Student: The target is the formate dehydrogenase subunit delta from Sporichthya: MNTKPPPRPAVKQAMAIAAQYKDKPGDKAAMMVAAQIRMFWDPHMQKLLRDGIAAGEVDDPVILKAVDLI

The starting antibody Fv, with heavy (H:) and light (L:) chains each numbered sequentially, is: VH: QVQLQQPGADLVRPGVSVKLSCKASGYTFTNYILNWVKQRPGQGLEWIGMIDPRLGITRLSQKFKDKATLTVDKSSSTAYMQLSSPTSEDSAVYYCARLSNDNIALDYWGQGTLVTVSA VL: DIVLTQSPASLTVSLGQRATISCRASKSVLRLGNDGLEWYQQKPGQPPKLLIYRASNLASGIPARFSGSGSRTDFTLTINPVEADDVATYYCQQNADPQWTFGGGTKLEIK

A model of the two together, with the target as the first chain:
Amino acid sequence: MNTKPPPRPAVKQAMAIAAQYKDKPGDKAAMMVAAQIRMFWDPHMQKLLRDGIAAGEVDDPVILKAVDLI
Amino acid sequence: QVQLQQPGADLVRPGVSVKLSCKASGYTFTNYILNWVKQRPGQGLEWIGMIDPRLGITRLSQKFKDKATLTVDKSSSTAYMQLSSPTSEDSAVYYCARLSNDNIALDYWGQGTLVTVSA
Amino acid sequence: DIVLTQSPASLTVSLGQRATISCRASKSVLRLGNDGLEWYQQKPGQPPKLLIYRASNLASGIPARFSGSGSRTDFTLTINPVEADDVATYYCQQNADPQWTFGGGTKLEIK
């Protein structure tokens, strides 16, 4: 029993970014995701992702670590 | 007084790699992504790529993936772009430009380096 | 890649008139509620200068006679009234796709 809210669009897009790096070690993947967010996401988009994390929509440790690297 | 300082010109022999510099001042170097843009004489702008100086991660345009290499030296607040195997098609002005954290837009630009690849 | 098509390629206007420059994207640049489209001005011998970000927001220090409008695929830069200092080439640029692209440019001249 592992129920989480359905992901909002910002979370879905972060999941798609993380999927691009599924073949990388987890800390490298997190750095790649963080850099992509720093490069292509403005503060509003980043807030939408953080709101989804606070709502429990994310369990991927790569995304959670990437947000700490931003 | 954000500034991105580039040499005005560089004369390059065909096939001899060249490394262009962009020295940043007036802001915290590692907080901002740097971009490189090419402009051939009388032509439009082409995005080459960008580098995150804090994380050391680069993104390159597919057109330039085998032509350009982006690096930084954090201690001197300087970004570099190396052009491999230059040809006459590489003769252009090369700009560095800073990515705004708030806007995802290039808010400060260097004056550009005119690269001339001799025949 | 998202292709940006600017029209016209060149435009001649009289001082005090309105100039309208179009940028059409081959795919929507809308992302999470914001259009990832910028406008740059480049005067001869100078680097580009940011005018408009996210389609319609005026960059710092840019006069209010510049404005941007449009959404998704169709965008317009408007200069009203045109002044002599506006002689330049204008470029749109998209950042919605990680392969950033510029439009081909529109050259503005004063008759």
């Amino acid at each position: 029993m592992n129920t989480k809210p359905p992901p909002r669009p910002a979370v879905k897009q972060a999941m798609a970014i993380a999927a691009q790096y599924k073949d990388k070690p987890g800390d490298k993947a997190a750095m790649m995701v963080a850099a992509q967010i720093r490069m292509f996401w403005d503060p509003h988009m980043q807030k939408l992702l953080r709101d989804g994390i606070a709502a429990g929509e994310v369990d991927d440790p790569v995304i959670l670590k990437a947000v700490d690297l931003i | 007084q954000v500034q991105l300082q580039q040499p005005g010109a560089d004369l390059v022999r065909p096939g001899v790699s060249v490394k262009l510099s962009c020295k940043a001042s007036g802001y915290t170097f590692t907080n901002y992504i740097l971009n490189w843009v090419k402009q051939r004489p009388g032509q439009g702008l082409e995005w080459i790529g960008m580098i995150d100086p804090r994380l050391g991660i680069t993104r390159l345009s597919q057109k330039f993936k085998d032509k350009a290499t982006l690096t930084v030296d954090k201690s001197s607040s300087t970004a570099y772009m190396q052009l491999s195997s230059p040809t006459s098609e590489d003769s252009a002005v090369y700009y560095c430009a800073r990515l705004s954290n708030d806007n995802i837009a290039l808010d400060y630009w260097g004056q550009g380096t005119l690269v001339t690849v001799s025949a | 890649d998202i292709v940006l098509t600017q029209s016209p390629a060149s435009l001649t206007v009289s001082l005090g008139q309105r100039a309208t420059i179009s940028c059409r994207a081959s795919k929507s640049v809308l992302r999470l509620g914001n259009d990832g489209l910028e406008w740059y001005q480049q005067k001869p011998g100078q680097p580009p200068k940011l005018l408009i970000y996210r389609a319609s927001n005026l960059a710092s220090g840019i006069p209010a006679r510049f404005s941007g409008s449009g959404s998704r695929t169709d965008f317009t830069l408007t200069i009203n009234p045109v002044e002599a200092d506006d002689v330049a080439t204008y470029y749109c640029q998209q950042n919605a796709d990680p392969q950033w692209t510029f439009g081909g440019g529109t050259k503005l001249e004063i008759k």

Tutor: All structures and effects here come from computation, not from experiment.

Student: What happens with H:Asn101 to Asp plus H:Ile104 to Arg?

Tutor: H:Asn101 grazes the target's Pro43, while H:Ile104 rests against its Phe40, Trp41 and Asp42. The modelled interaction gets much weaker, and no reliable pose emerges. A charged arginine may suit that aromatic patch poorly, but either substitution could be responsible.

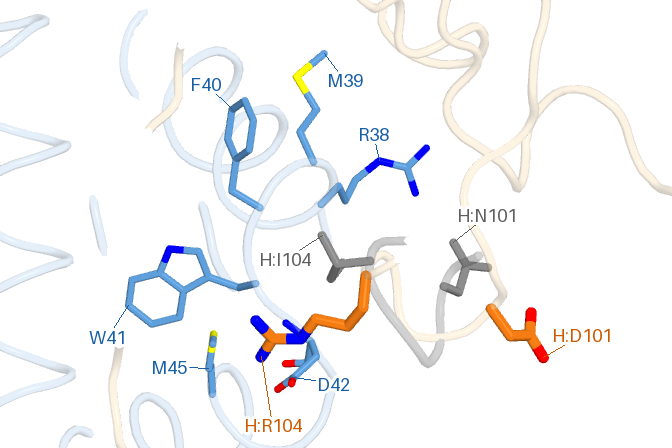
H:Ile104 to Arg and H:Asn101 to Asp overlaid on the earlier pose near Phe40, Trp41 and Asp42, with old side chains gray, new ones orange and target residues blue. The close-ups each come from a single predicted structure, whose polar contacts are dashed; the description keeps to bonds found in a majority of the models.

Student: And H:Asn31 to Gly, where the asparagine only brushes target Arg38?

Tutor: This mutant is predicted to bind far worse. Glycine makes no stable contact, and L:Arg31 loses its hold on target Phe40 and Met45. Extra loop flexibility might contribute, but the local contacts don't explain so large an effect.

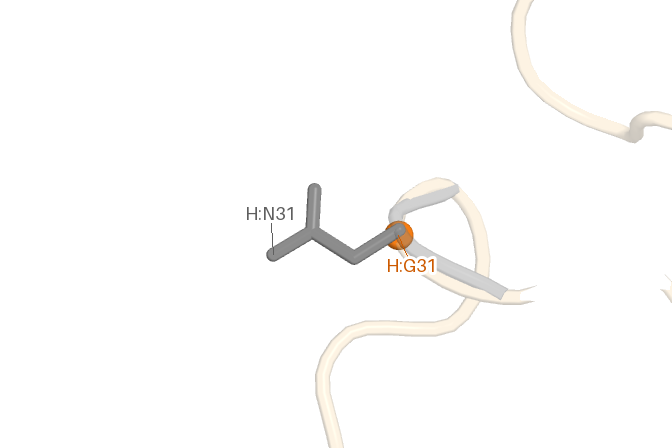
H:Asn31 to Gly, with the old binder overlaid on the new pose and no target residue near enough to draw.

Student: What about H:Leu55 to Phe with H:Ile57 to Met?

Tutor: H:Leu55 lies against target Ala34 and Ala35, and H:Ile57 against Met32 and Ala35. The calculation strongly disfavors the pair. The antibody docks differently, with H:Phe55 on target Gln13, Ala16 and Ile17, and H:Met57 on Phe40. Together they may fit the original helix surface badly.

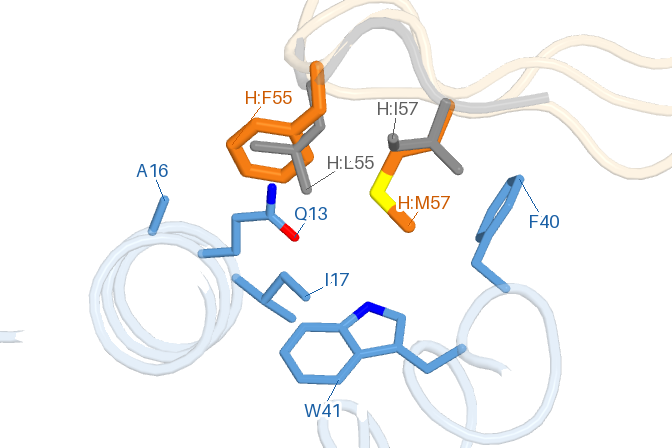
H:Leu55 to Phe and H:Ile57 to Met near target Gln13, Ile17 and Phe40, with the old binder overlaid on the new pose.

Student: Suppose we combine H:Asn31 to Glu, H:Leu55 to Thr, H:Ile57 to Leu and L:Leu32 to Phe?

Tutor: Besides the heavy-chain contacts just described, this involves L:Leu32, nestled among target Pro9, Ala10, Gln13, Trp41 and Met45. It is a much poorer predicted binder, with no dependable pose. Disturbing two hydrophobic patches at once may be too much.

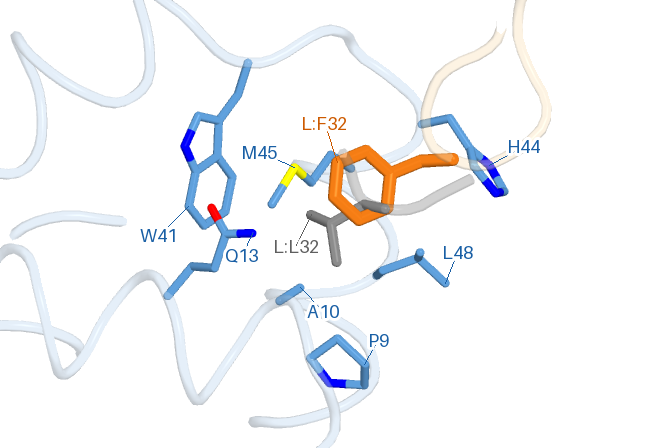
L:Leu32 to Phe among target Pro9, Gln13, Trp41 and Met45.

Student: How about H:Asn31 to Phe, H:Asp52 to Leu, H:Arg59 to His and H:Leu99 to Met?

Tutor: H:Asn31 skims target Arg38, and H:Asp52 forms a salt bridge with it. H:Arg59 hydrogen-bonds to Tyr21 and Gln36 and covers Met39 and Phe40, while H:Leu99 touches Met39. Predicted binding is far worse. In a changed pose, H:Leu52 meets Phe40 and H:His59 keeps only the packing. Losing those polar anchors probably matters.

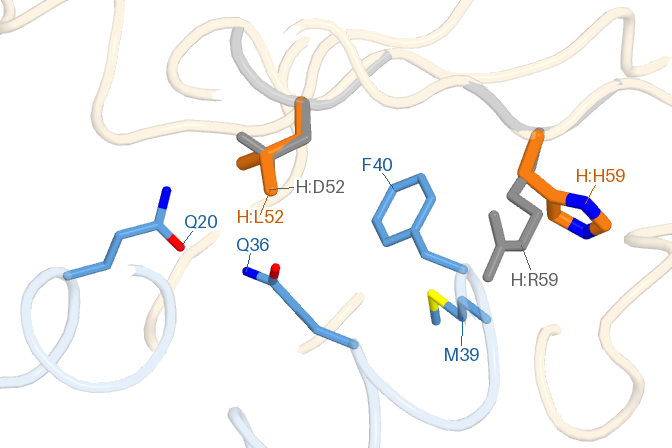
H:Arg59 to His and H:Asp52 to Leu near target Gln36, Met39 and Phe40, with the old binder overlaid on the new pose.

Student: What does H:Arg54 to Lys do?

Tutor: The arginine hydrogen-bonds to the backbone of target Leu69 and sits near the like-charged Arg38. The modelled interaction is essentially unchanged. Lysine keeps both features and also leans on Arg38, so the two seem interchangeable. The starting design remains the current lead.

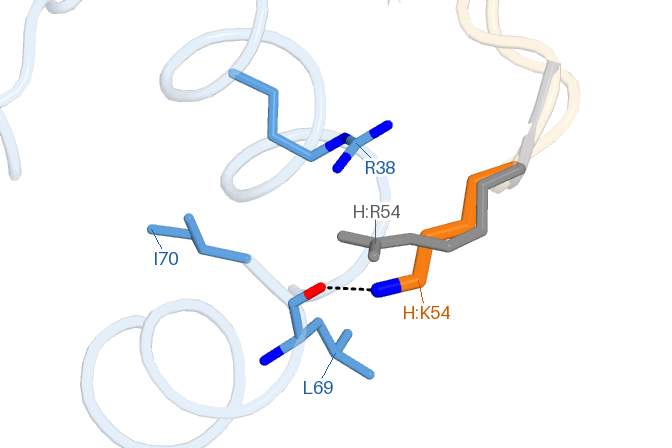
H:Arg54 to Lys beside target Arg38, Leu69 and Ile70.

Student: And L:Pro98 to Met, where proline touches target Phe40?

Tutor: That is a better predicted binder and becomes the current lead. Methionine keeps Phe40 and reaches Gln36 too. Its longer, flexible side chain plausibly covers more surface, although L:Arg31 slips off target Met45, and L:Leu32 off Pro9 and Ala10.

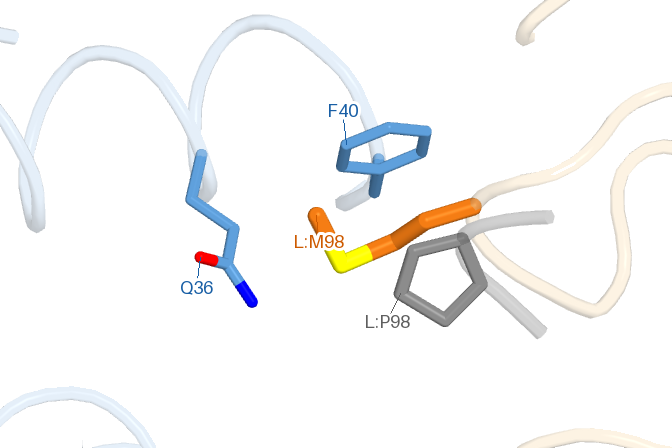
L:Pro98 to Met beside target Gln36 and Phe40.

Student: From there, what about H:Asp52 to Thr with H:Ile104 to Val?

Tutor: H:Asp52 pairs with target Arg38, and H:Ile104 now contacts Trp41 and Asp42. The modelled interaction weakens sharply, leaving no credible pose. Threonine cannot form the salt bridge and valine offers less packing surface, so both may contribute.

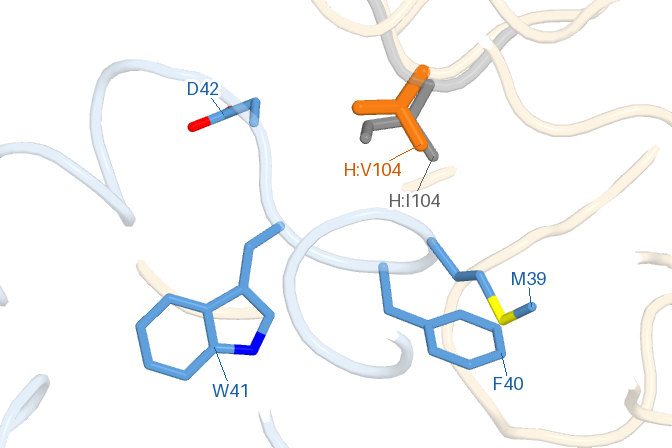
H:Ile104 to Val overlaid on the earlier pose near target Phe40, Trp41 and Asp42.

Student: What if we take H:Tyr32 to Trp, H:Ile51 to Val, L:Asn34 to Leu and L:Arg54 to Thr?

Tutor: All four make only glancing contact: H:Tyr32 with target Arg38, H:Ile51 with Met39, and the light-chain pair with Asp42. The mutant is heavily disfavored by the calculation and finds no convincing pose. Removing polar partners around Asp42 could hurt, but such faint contacts settle little.

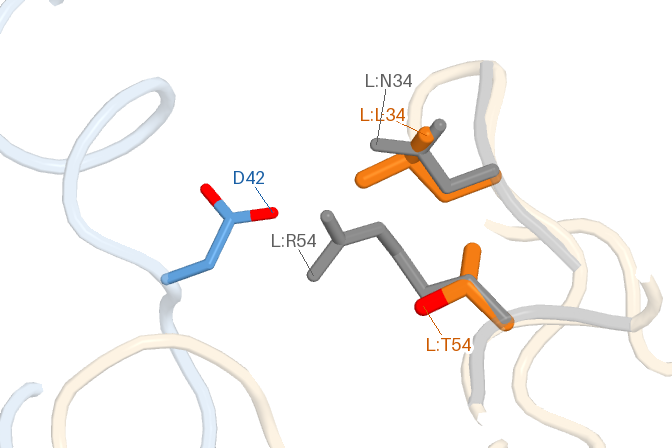
L:Asn34 to Leu and L:Arg54 to Thr overlaid on the earlier pose near target Asp42.

Student: And H:Asp52 to Tyr, H:Ile57 to Thr, H:Asn101 to Asp and H:Ile104 to Leu?

Tutor: In order, the original residues meet target Arg38, Met32 and Ala35, the edge of Pro43, and Trp41 and Asp42. This mutant is predicted to bind much worse, without a trustworthy pose. Again Arg38 loses its acidic partner, a plausible but unisolated cause.

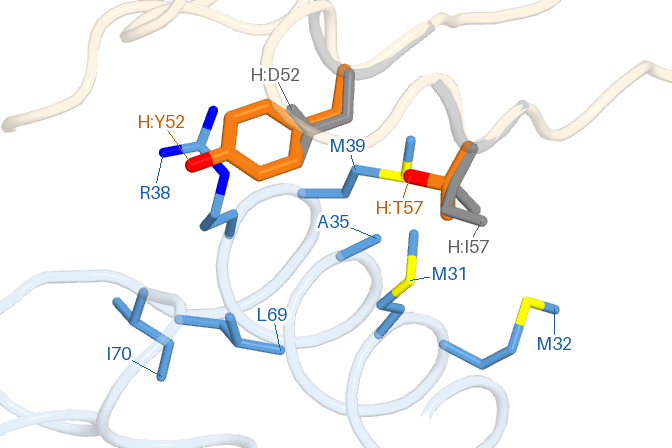
H:Asp52 to Tyr and H:Ile57 to Thr overlaid on the earlier pose near target Met32, Ala35 and Arg38.

Student: What about L:Asn34 to Ile alone, where asparagine just reaches target Asp42?

Tutor: The modelled interaction gets far weaker. Isoleucine settles against target His44, but L:Arg31 loses its packing and backbone hydrogen bond with Phe40, and H:Leu55 leaves Ala34. In this setting, the new contact seems to cost better ones elsewhere.

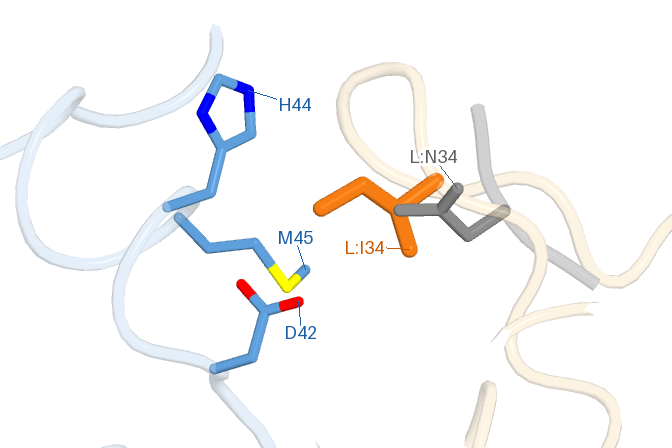
L:Asn34 to Ile near target Asp42, His44 and Met45.

Student: How does H:Leu99 to Arg with L:Leu32 to Ala fare?

Tutor: H:Leu99 rests on target Met39, and L:Leu32 on Gln13 and Met45. Predicted binding stays about level, so the current lead stands. H:Arg99 adds hydrogen bonds to the backbone of Arg38 and Met39, while L:Ala32 retains only Met45. A gain and a loss may cancel.

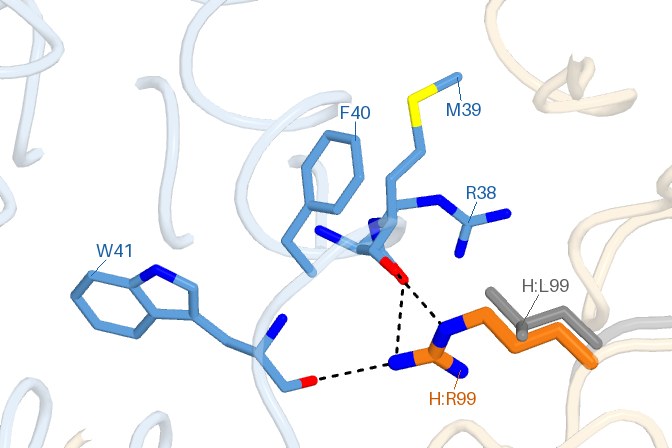
H:Leu99 to Arg beside target Arg38, Met39 and Phe40.

Student: Consider H:Asn101 to Asp, H:Asp102 to Glu, L:Arg31 to Asn and L:Met98 to Thr.

Tutor: The heavy-chain pair skirts target Pro43, with H:Asp102 also near Asp42. L:Arg31 lies on Phe40 and hydrogen-bonds to its backbone, and L:Met98 contacts Gln36 and Phe40. The result is a far poorer predicted binder with no settled pose. Asparagine may be too short to replace L:Arg31, though H:Asp101, which adds negative charge near Asp42's neighbor Pro43, is also a recurring suspect.

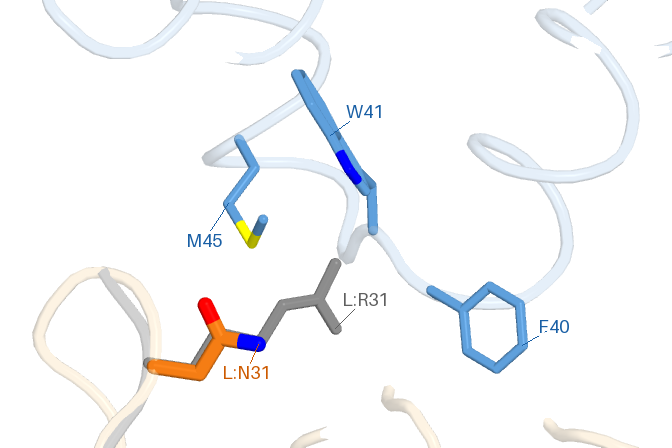
L:Arg31 to Asn overlaid on the earlier pose near target Phe40, Trp41 and Met45.

Student: What about H:Leu99 to Gln with H:Asn103 to Ser?

Tutor: H:Leu99 touches target Met39, and H:Asn103 has no consistent contact. The calculation favors this mutant, making it the current lead. H:Gln99 hydrogen-bonds to the backbone of Arg38 and Met39, and H:Ser103 brushes Asp42 and Pro43. Carbonyls near a helix end often welcome a donor, which may explain the gain, though neither substitution is isolated. Packing also shifts: L:Leu32 regains Pro9 and Ala10, while H:Ile104 leaves Trp41.

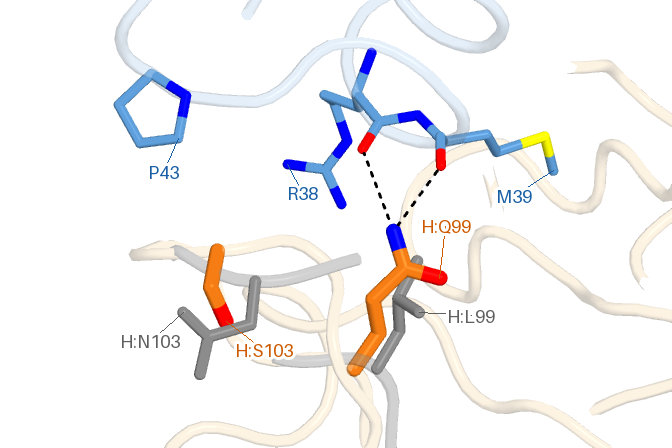
H:Leu99 to Gln and H:Asn103 to Ser near target Arg38, Met39 and Pro43.

Student: And L:Met98 to Leu, where methionine spans target Gln36 and Phe40?

Tutor: The modelled interaction hardly changes, and methionine stays. Leucine keeps Phe40 but not Gln36, suggesting that reaching Gln36 is dispensable and may not explain the earlier gain over proline.

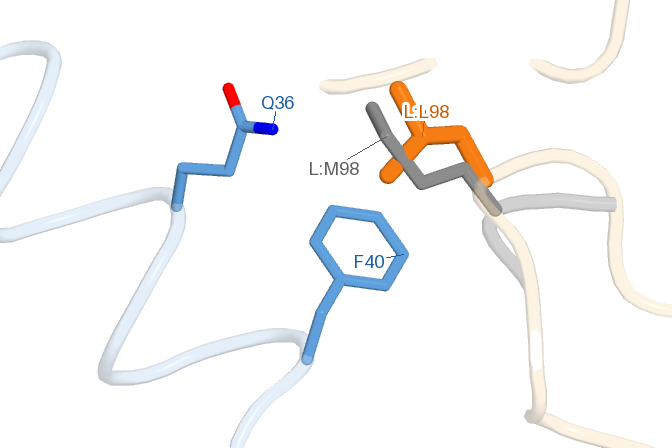
L:Met98 to Leu beside target Gln36 and Phe40.

Student: What happens with H:Tyr32 to Asp, H:Arg54 to Leu, H:Ile104 to Leu and L:Leu32 to Ile?

Tutor: H:Tyr32 grazes target Arg38, H:Arg54 bonds to Leu69's backbone, and H:Ile104 touches Phe40 and Asp42. L:Leu32 contacts Pro9, Ala10, Gln13, Met45 and Leu48, with a backbone hydrogen bond to His44. The mutant is predicted to bind about as well, so the current lead holds. H:Leu54 gives up its hydrogen bond but removes a like charge beside Arg38, H:Leu104 adds Trp41, and L:Ile32 keeps only Pro9, Gln13 and Met45. These trades may balance.

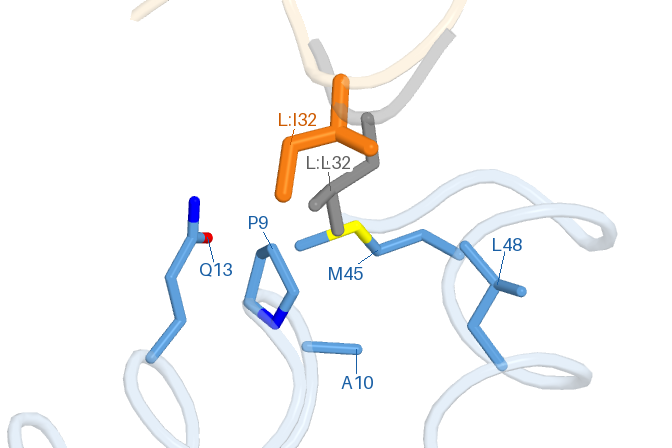
L:Leu32 to Ile among target Pro9, Gln13 and Met45.

Student: How about H:Asp52 to Tyr with H:Gln99 to Val?

Tutor: These residues supply the salt bridge to target Arg38 and the hydrogen bonds to the Arg38 and Met39 backbone. The modelled interaction becomes much weaker, with no reliable pose. Neither replacement can reproduce its predecessor's interaction, which likely leaves this segment poorly anchored.

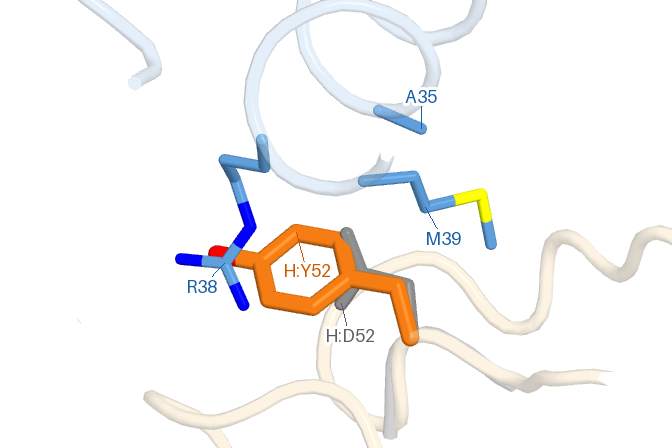
H:Asp52 to Tyr overlaid on the earlier pose near target Ala35, Arg38 and Met39.

Student: And H:Leu55 to Phe, H:Asp102 to Arg, L:Asn34 to Ile and L:Met98 to Thr?

Tutor: H:Leu55 now touches target Met31 and Ala35, H:Asp102 grazes Pro43, L:Asn34 meets His44, and L:Met98 spans Gln36 and Phe40. The modelled interaction gets stronger, and this becomes the current lead. H:Phe55 adds Ala34, L:Ile34 adds Met45, L:Thr98 keeps Phe40, and H:Arg102 still only skims Pro43. L:Arg54 regains a salt bridge to Asp42. Broader hydrophobic packing and less negative charge near Asp42 may help, but none earns the credit alone. Three of these substitutions appeared in disfavored mutants, L:Ile34 even by itself, so context seems to matter.

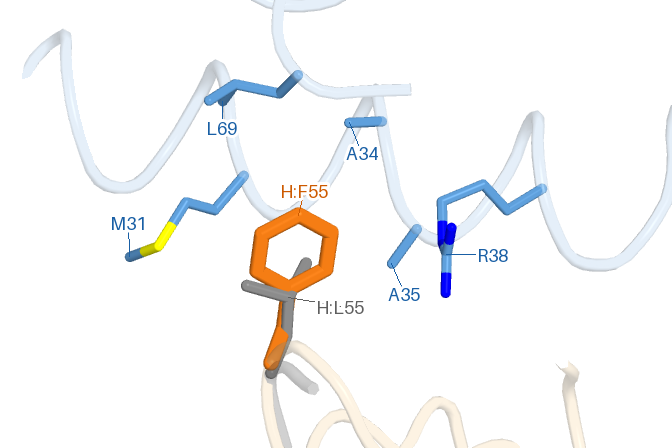
H:Leu55 to Phe against target Met31, Ala34 and Ala35.

Student: Which design is best overall?

Tutor: That one, a far better predicted binder than the start, with a confidently modelled interface: VH: QVQLQQPGADLVRPGVSVKLSCKASGYTFTNYILNWVKQRPGQGLEWIGMIDPRFGITRLSQKFKDKATLTVDKSSSTAYMQLSSPTSEDSAVYYCARQSNRSIALDYWGQGTLVTVSA VL: DIVLTQSPASLTVSLGQRATISCRASKSVLRLGIDGLEWYQQKPGQPPKLLIYRASNLASGIPARFSGSGSRTDFTLTINPVEADDVATYYCQQNADTQWTFGGGTKLEIK

It carries H:Phe55, H:Gln99, H:Arg102, H:Ser103, L:Ile34 and L:Thr98.

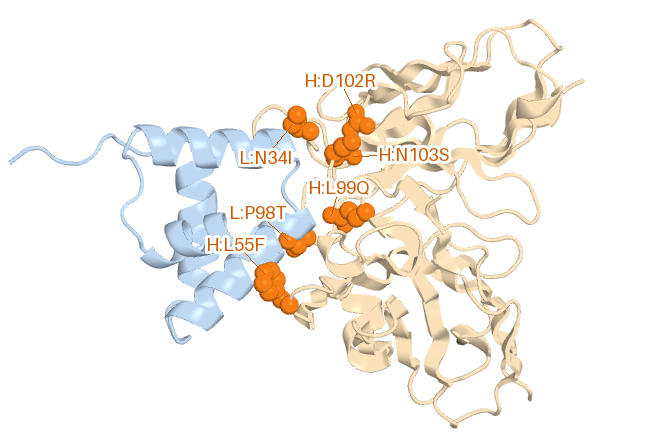
The whole final complex, with the target pale blue, the binder pale orange and side chains that differ from the start as orange spheres.

Student: So what does this target want from a binder?

Tutor: The predictions favor gripping target Arg38 to Asp42. H:Asp52 supplies an acid for Arg38, H:Arg54 or lysine donates to Leu69's backbone, and L:Arg54 pairs with Asp42. Donors also suit H:Gln99, facing Met39's backbone, L:Arg31, facing Phe40's, and H:Arg59, facing Tyr21 and Gln36.

They favor nonpolar cover too: H:Ile33, H:Met50, H:Ile104 and L:Trp100 around Met39 and Phe40, H:Phe55 and H:Ile57 on the Met31 to Ala35 stretch, and L:Leu32 by Met45. The slot at L:Thr98 accepts several side chains against Phe40.

They disfavor glycine in place of H:Asn31, and L:Ile34 without its later companions. Every mutant replacing H:Asp52, H:Ile57 or H:Asn101 is also strongly disfavored, so those changes look best avoided, although each comes only in combination.